# A nanobody against the helical surface of AlgQ

A phenylalanine stands out on the helical surface of the bacterial transcriptional regulatory protein AlgQ, with hydrophobic neighbours on one side and a glutamate on the other. The nanobody examined here is modelled across this ring and the adjoining helices. All structures and binding outcomes come from computation, not from experiment.

Target sequence: MHTLLIDDQVHSKALPDLITKLLTARQHSLILFQKLAALQQPSAPAAPVPHLLQRFRQTLVDYMALGLFEVFQALEDQPTDSPYRRARDLAQRGYARIARTTQAALAFHDRYDGDLSKVELAELSADLSQLGEQLAERIELEDRIVAAVRKSCDAIAA

Starting nanobody: QVQLQESGGGLVQPGGSLRLSCSASGSISSLKPVGWYRQALGKQRELVANIARSGSAYYIDSVKGRFTISRDNAKNMVYLQMNSLKPEDTAVYFCNALKRSGRGSSSIYQYWGQGTQVTVSS

Predicted structure:
């Protein structure tokens, strides 16, 4: 009983730090996504697509894991009277989007689990476009959650 | 490392009930989240319900109040109790679990069962 109460309080106090970790991982993934997407344009300079793709695959899954196992888990664990209940409610109402976009990211990762030197650029371009639509939907929800967490943090500090 | 096996599907009349079970070959305490998905003929697989490590449950709107997800740690089982079944609930139901890698990178392991058919005759 005491351990569960302490864990709940730690989750509440740790949520802003988890948000920072999520946004850092997201930025890393989006930078690599943008580099890969730019290489699909006809005027793009030559670049080592296999290396960038491998790094993007790794950072993408890391970003998904931070969201799923740390941020969204901590929100689900918030007690009913938590000062973060608005953010919890946003994550709960949007869970179908969280699940769908996680599945899309995992499918992309798994599709490119092989010899990346043989990747067809037209197929990669199509897959990046489809993944980008999913990432935009996820980021829209994440931004609402982040804003709610920050508003709660401001109210607590005031 | 984890194998998921669904059971409990079958044919039922509208308004009837079924209880789906998902057994895991590994420790269920390391699986988060655990959830049920369904796929109707010609449709995309959709989330139905999941249960977080905390025990908090999520349900899509179309099943709220009719379906209950639960877990039994002693038996290493996850259940989906489905009441007031409708023809629209007809689908193959899949158990799904995600596990964070415990070594090196922050990877995700994903596990799916083989699926169990639920048919609600009109």
């Amino acid at each position: 009983m005491h351990t569960l109460l302490i864990d709940d309080q730690v989750h509440s106090k740790a949520l802003p730090d988890l948000i920072t970790k999520l946004l850092t991982a997201r930025q890393h993934s989006l930078i690599l996504f943008q580099k890969l997407a730019a290489l699909q344009q006809p005027s793009a300079p030559a670049a080592p697509v296999p290396h960038l793709l491998q790094r993007f695959r790794q950072t993408l899954v890391d970003y998904m894991a931070l969201g799923l196992f740390e941020v969204f888990q901590a929100l689900e664990d918030q007690p009913t009277d938590s000062p973060y209940r608005r953010a919890r409610d946003l994550a709960q109402r949007g869970y179908a989007r969280i699940a769908r976009t996680t599945q899309a990211a995992l499918a992309f990762h798994d599709r490119y689990d092989g010899d990346l030197s043989k990747v067809e650029l037209a197929e990669l371009s199509a897959d990046l476009s489809q993944l980008g639509e999913q990432l935009a939907e996820r980021i829209e929800l994440e931004d609402r959650i982040v804003a709610a967490v920050r508003k709660s943090c401001d109210a607590i500090a005031a | 490392q984890v194998q998921l096996q669904e059971s409990g599907g079958g044919l039922v009349q509208p308004g009837g009930s079924l209880r789906l079970s998902c057994s895991a070959s590994g420790s269920i305490s390391s699986l988060k989240p655990v959830g049920w998905y369904r796929q109707a003929l010609g449709k995309q697989r959709e989330l139905v319900a999941n249960i977080a490590r905390s025990g908090s449950a999520y349900y899509i709107d179309s099943v709220k109040g009719r379906f209950t997800i639960s877990r039994d740690n002693a038996k290493n089982m996850v259940y989906l109790q489905m009441n007031s079944l409708k023809p629209e609930d007809t689908a193959v139901y899949f158990c799904n679990a995600l596990k964070r890698s415990g070594r090196g990178s922050s990877s995700i392991y994903q596990y799916w069962g083989q699926g169990t058919q639920v048919t609600v005759s009109s």

Numbering is sequential along each chain and follows no antibody scheme. In the starting model, the binder's CDR3 loop reaches that phenylalanine, target F69, while CDR1 meets target L68 and CDR2 lies against target Y95. Each mutant is made from and compared with the reference, the best design so far, which is initially the starting nanobody.

## CDR3 and the acidic residues D62 and E70

S107H, in CDR3, is predicted to impair binding. The serine only grazes target V61 and D62, yet with histidine the nanobody cannot be placed reliably. The ring may be too bulky for this part of the loop, and the serine stays.

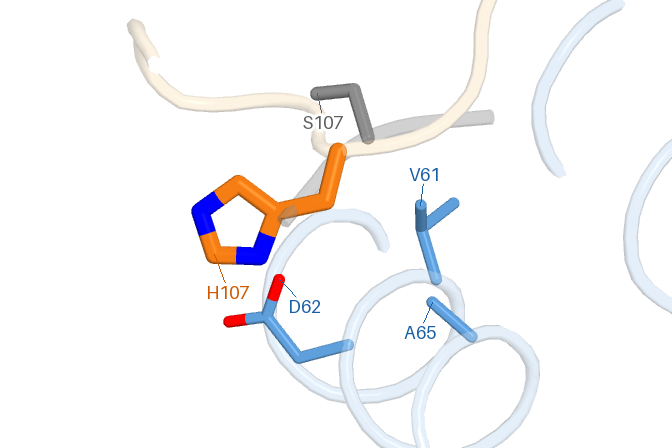
S107H beside target V61, D62 and A65, with the old side chain in gray, the new one in orange and target residues in blue. The close-ups each come from a single predicted structure, whose polar contacts are dashed; the text follows the consensus of the predictions, so the two can differ.

With S105D, in the same loop, predicted binding is essentially unchanged. A faint contact with target D62 gives way to an equally faint one with target Q58. The position appears too peripheral for the added charge to matter, and the substitution is not kept.

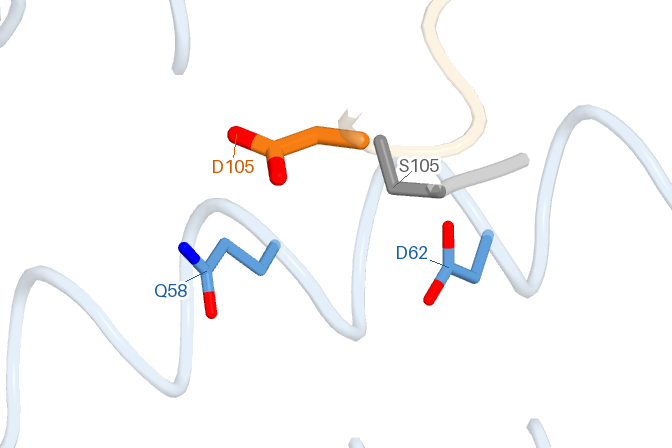
S105D with target Q58 and D62.

The CDR3 mutant R100N is a poorer predicted binder. Arginine lies against target F69 and E70 and forms a salt bridge with the glutamate. Asparagine is shorter and neutral, so it probably cannot replace either interaction, although the mutant complex is too uncertain to show this directly.

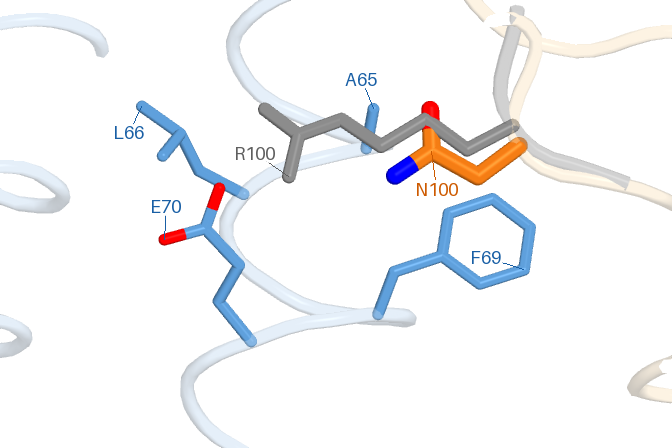
R100N with target A65, L66, F69 and E70.

S54P+S106T, which alters CDR2 and CDR3 together, reduces predicted binding. Proline loses the serine's light touch on target E76, and threonine only skims target V61, D62 and A65, where S106 rests against D62. Binder R53 gains packing and a salt bridge with E76, but the pair is still rejected. Neither substitution can be blamed individually.

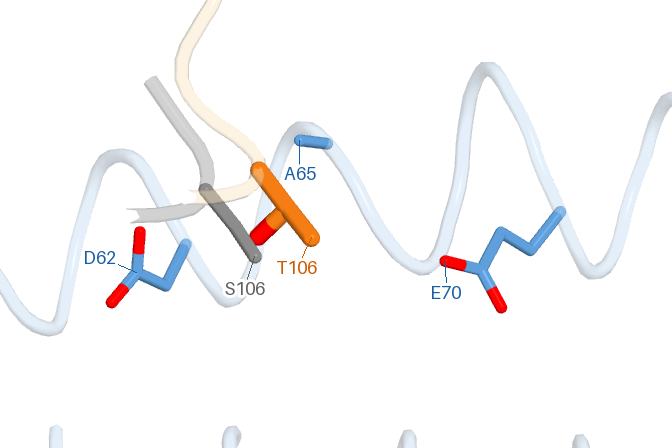
S106T with target D62, A65 and E70.

Predicted affinity decreases with S107K. A positive charge might seem suited to a position bordering target D62, but the serine's slight contacts there and with V61 give way to a poorly defined complex. As with histidine, size is a plausible cause.

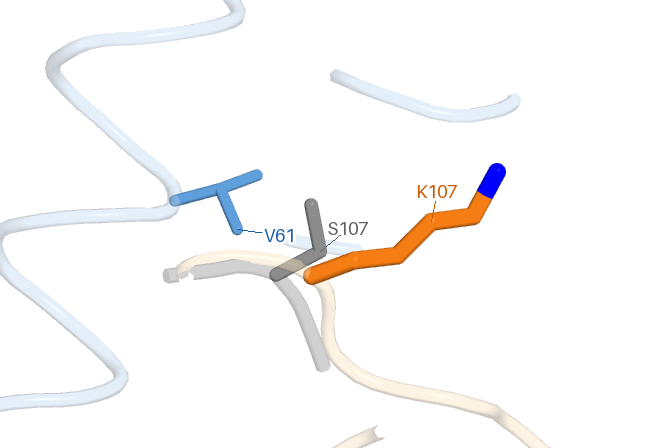
S107K with target V61.

## CDR2 and the helix carrying Y95

Y58R, in CDR2, is predicted to impair binding. The binder's tyrosine rests against target Q92 and Y95, whereas the arginine mutant has no dependable placement. A broad aromatic ring probably suits this surface better than a flexible, charged chain, and Y58 is retained.

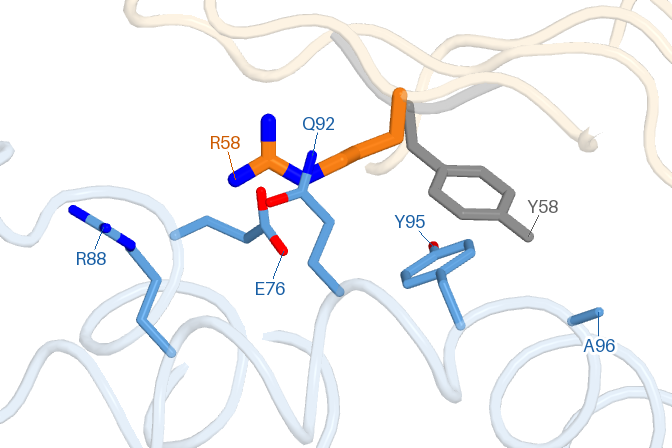
Y58R laid onto the earlier design's pose, with target E76, R88, Q92, Y95 and A96.

## CDR3 and the surface around V61 and L106

S106R leaves predicted binding about the same. This CDR3 position exchanges its contact with target D62 for packing against target H109 and a salt bridge with target D110. The new interactions may merely offset what is lost, so an added salt bridge need not mean a net gain. The reference does not change.

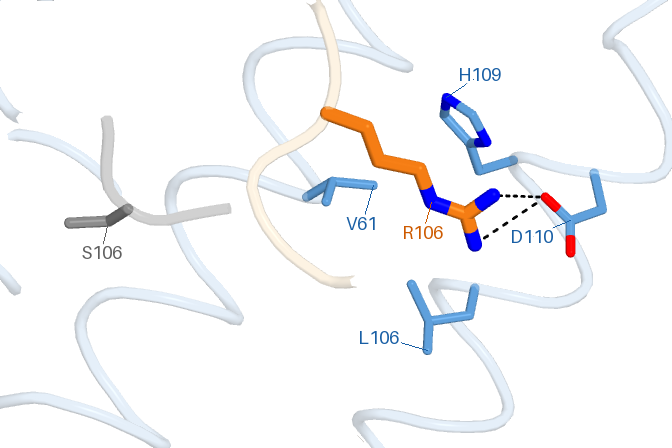
S106R with target V61, L106, H109 and D110, the old binder laid onto the new pose.

One residue further along, S107R sharply decreases predicted affinity. The serine's marginal contacts with target V61 and D62 are replaced by no credible binding arrangement. Histidine, lysine and arginine all fare worse than serine, which suggests that large or basic side chains fit poorly here.

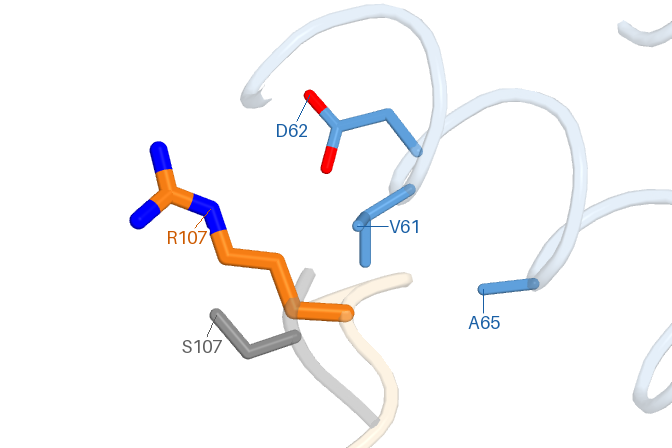
S107R with target V61, D62 and A65.

I108R is a far poorer predicted binder. The CDR3 isoleucine nestles among target V61, M64, A65, F69 and L106, a hydrophobic patch well matched to its branched side chain. The mutant's orientation is uncertain, but the likely penalty is the cost of burying a charge among nonpolar groups.

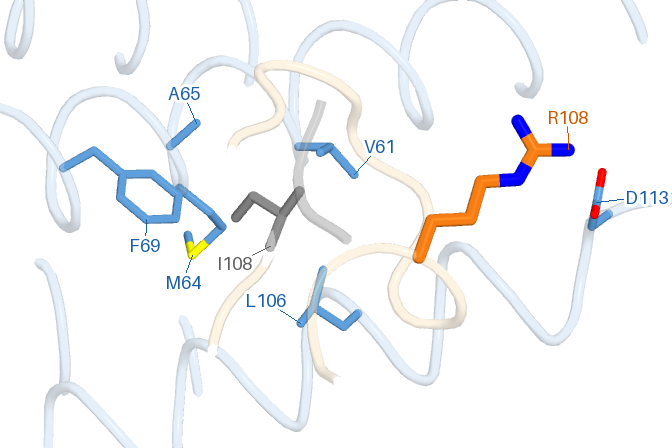
I108R laid onto the earlier design's pose, with target V61, M64, A65, F69, L106 and D113.

Predicted binding is effectively unchanged by S107G. Glycine brushes target V61 and D62, as serine does, and also A65. Its tolerance supports the idea that this position needs to be small. The starting nanobody remains the reference.

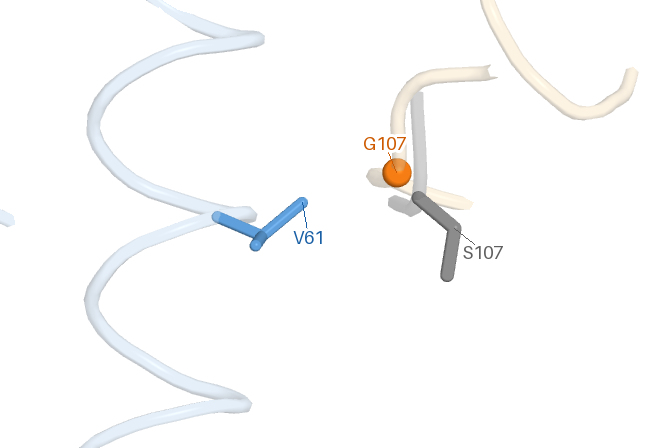
S107G with target V61.

Q110N, near the end of CDR3, is predicted to improve binding. Asparagine preserves the glutamine's hydrogen bond to target Q103 and adds packing against target L106. Shorter by one methylene group, it seems to fit more closely against the helix while offering the same amide chemistry. This mutant becomes the reference.

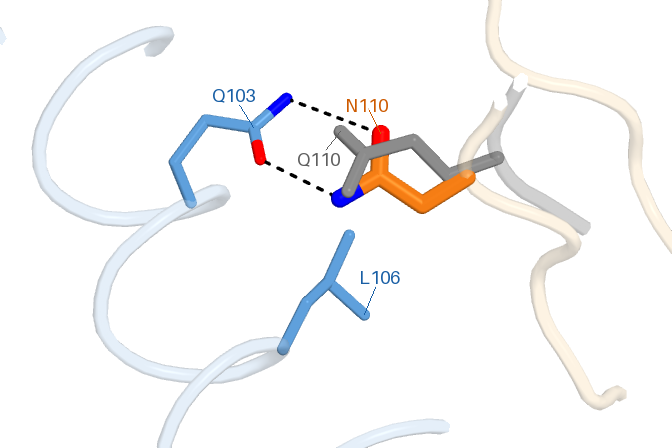
Q110N with target Q103 and L106.

On that background, S105A makes no appreciable difference to predicted affinity and is not adopted. The serine only just reaches target Q58, and alanine has no consistent partner. As with aspartate, the result points to a position at the margin of the interface.

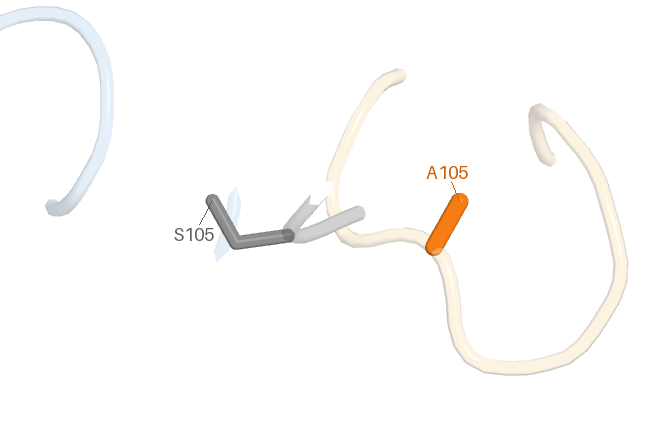
S105A, the old binder laid onto the new pose, with no target residue close enough to be drawn.

## CDR2 and the edge of CDR3

Predicted affinity increases with A52L+S105N. In CDR2, alanine contacts target E76, whereas the larger leucine leans on the ring of target Y95. In CDR3, asparagine grazes target Q58 just as serine does. Elsewhere, binder S107 now packs against target V61 and hydrogen bonds to D62, while binder P33 loses its contact with target L68.

The hydrophobic contact made by leucine is a plausible source of the gain, but neither substitution is tested alone. Both join Q110N in the reference.

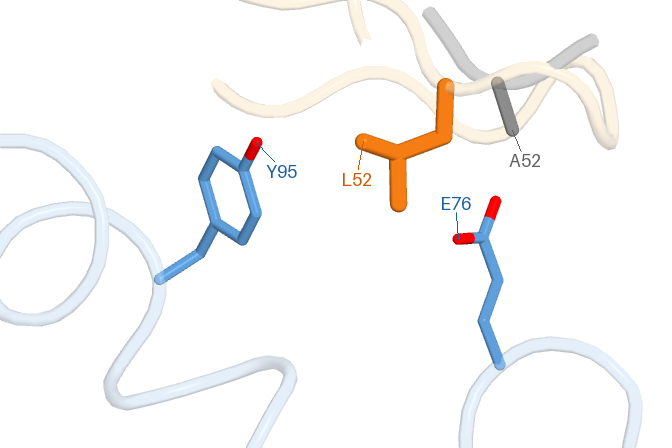
A52L with target E76 and Y95.

S107D+I108P, both in CDR3, greatly reduces predicted binding. In the reference, S107 engages target V61 and D62 and I108 occupies the hydrophobic patch, whereas the mutant yields no trustworthy complex. Aspartate could repel D62, and proline could bend the loop and cover less of the patch. Their effects cannot be separated, and both are discarded.

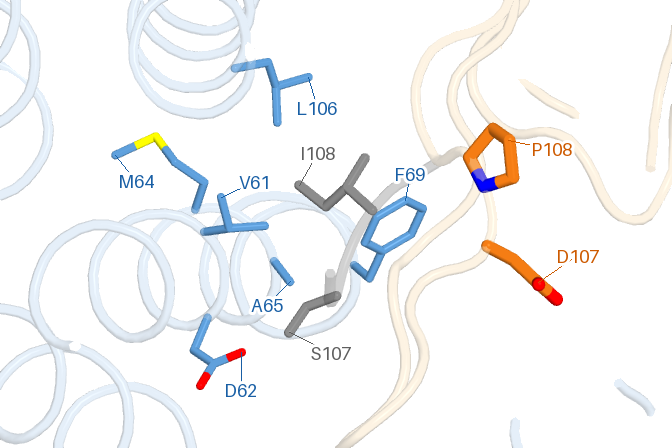
S107D+I108P laid onto the earlier design's pose, with target V61, D62, M64, A65, F69 and L106.

S107G, now made in the updated reference, again leaves predicted binding about the same. Glycine gives up the hydrogen bond to target D62 and keeps only a light touch on V61. Meanwhile, binder P33 regains contact with target L68 as binder K32 loses it. The hydrogen bond appears dispensable, although the reference keeps its serine.

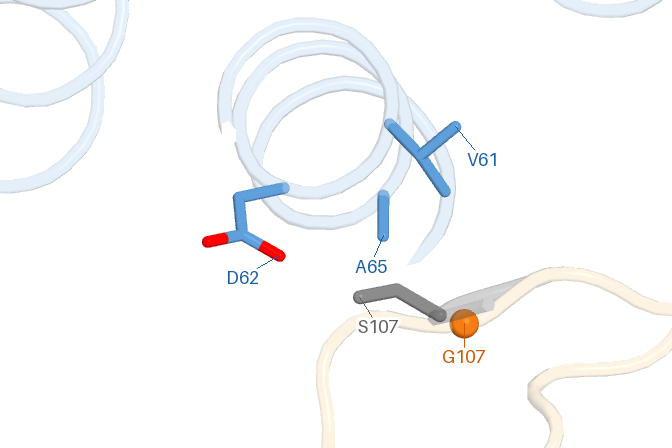
S107G with target V61, D62 and A65.

## CDR1 and the surface around L68

P33T, in CDR1, is neither a better nor a poorer predicted binder. In the current reference the proline sits against target Y95, which threonine scarcely reaches, and the mutant also loses a salt bridge between binder R53 and target D77. These contacts may contribute little, and P33 stays.

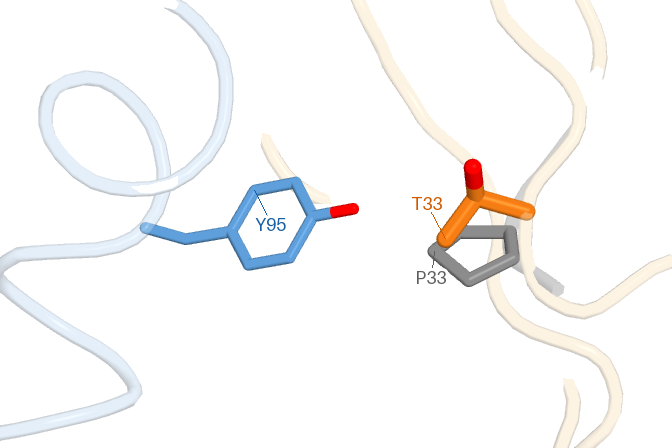
P33T with target Y95.

Predicted binding is improved by K32F, at the adjacent CDR1 position. The lysine packs against target L68, F69 and Q73, hydrogen bonds to Q73 and the L68 backbone, and forms a salt bridge with E76. Phenylalanine merely brushes F69. Elsewhere, binder L47 gains packing with target Y95 and binder R53 with target Q73, while binder L98 loses its contact with target L68.

The contacts at position 32 do not explain the gain, which may reflect a resettling of the wider interface. K32F is carried forward.

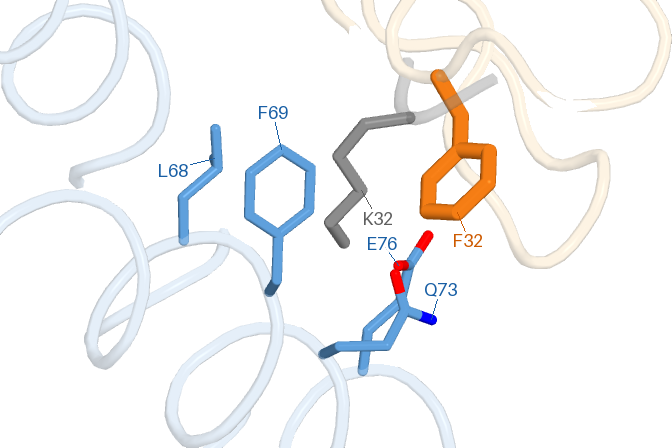
K32F with target L68, F69, Q73 and E76.

## The interface as a whole

The best design is K32F+A52L+S105N+Q110N. It is a far better predicted binder than the starting nanobody, and its interface is modelled with confidence.

Final nanobody: QVQLQESGGGLVQPGGSLRLSCSASGSISSLFPVGWYRQALGKQRELVANILRSGSAYYIDSVKGRFTISRDNAKNMVYLQMNSLKPEDTAVYFCNALKRSGRGNSSIYNYWGQGTQVTVSS

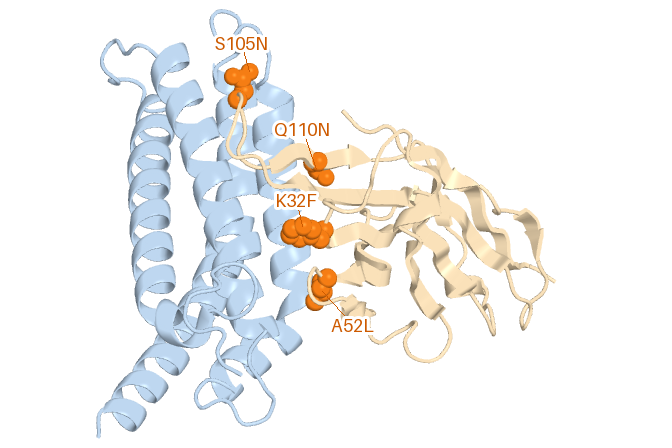
The whole final complex, with the target in pale blue, the binder in pale orange and side chains that differ from the start as orange spheres.

The predictions favor a binder that covers the hydrophobic patch of target V61, M64, A65, F69 and L106 with a branched nonpolar side chain, here I108. Beside it, they favor a long, positive residue at binder position 100 that lies along F69 and pairs with target E70. At binder position 110, the short amide of asparagine is preferred to glutamine, reaching both Q103 and L106. Target Q103 also hydrogen bonds with binder N96 and meets framework residues Y37 and W112, none of which is varied here.

Around target Y95, the models favor aromatic and aliphatic packing from binder Y58, L52 and L47, accompanied by a hydrogen bond from N50. Of these, only Y58 is tested on its own. Phenylalanine is preferred to lysine at binder position 32, for reasons that remain unclear. Binder position 107 is best kept small, as serine or glycine, while position 105 tolerates every replacement tried.

The predictions disfavor bulky or basic residues at binder position 107, arginine in place of I108 or Y58, and a short neutral replacement for R100. They also disfavor both proline-containing pairs, though proline's own share is unknown. The acidic residues of this site do not by themselves justify adding positive charge, since no newly introduced arginine or lysine improves predicted binding.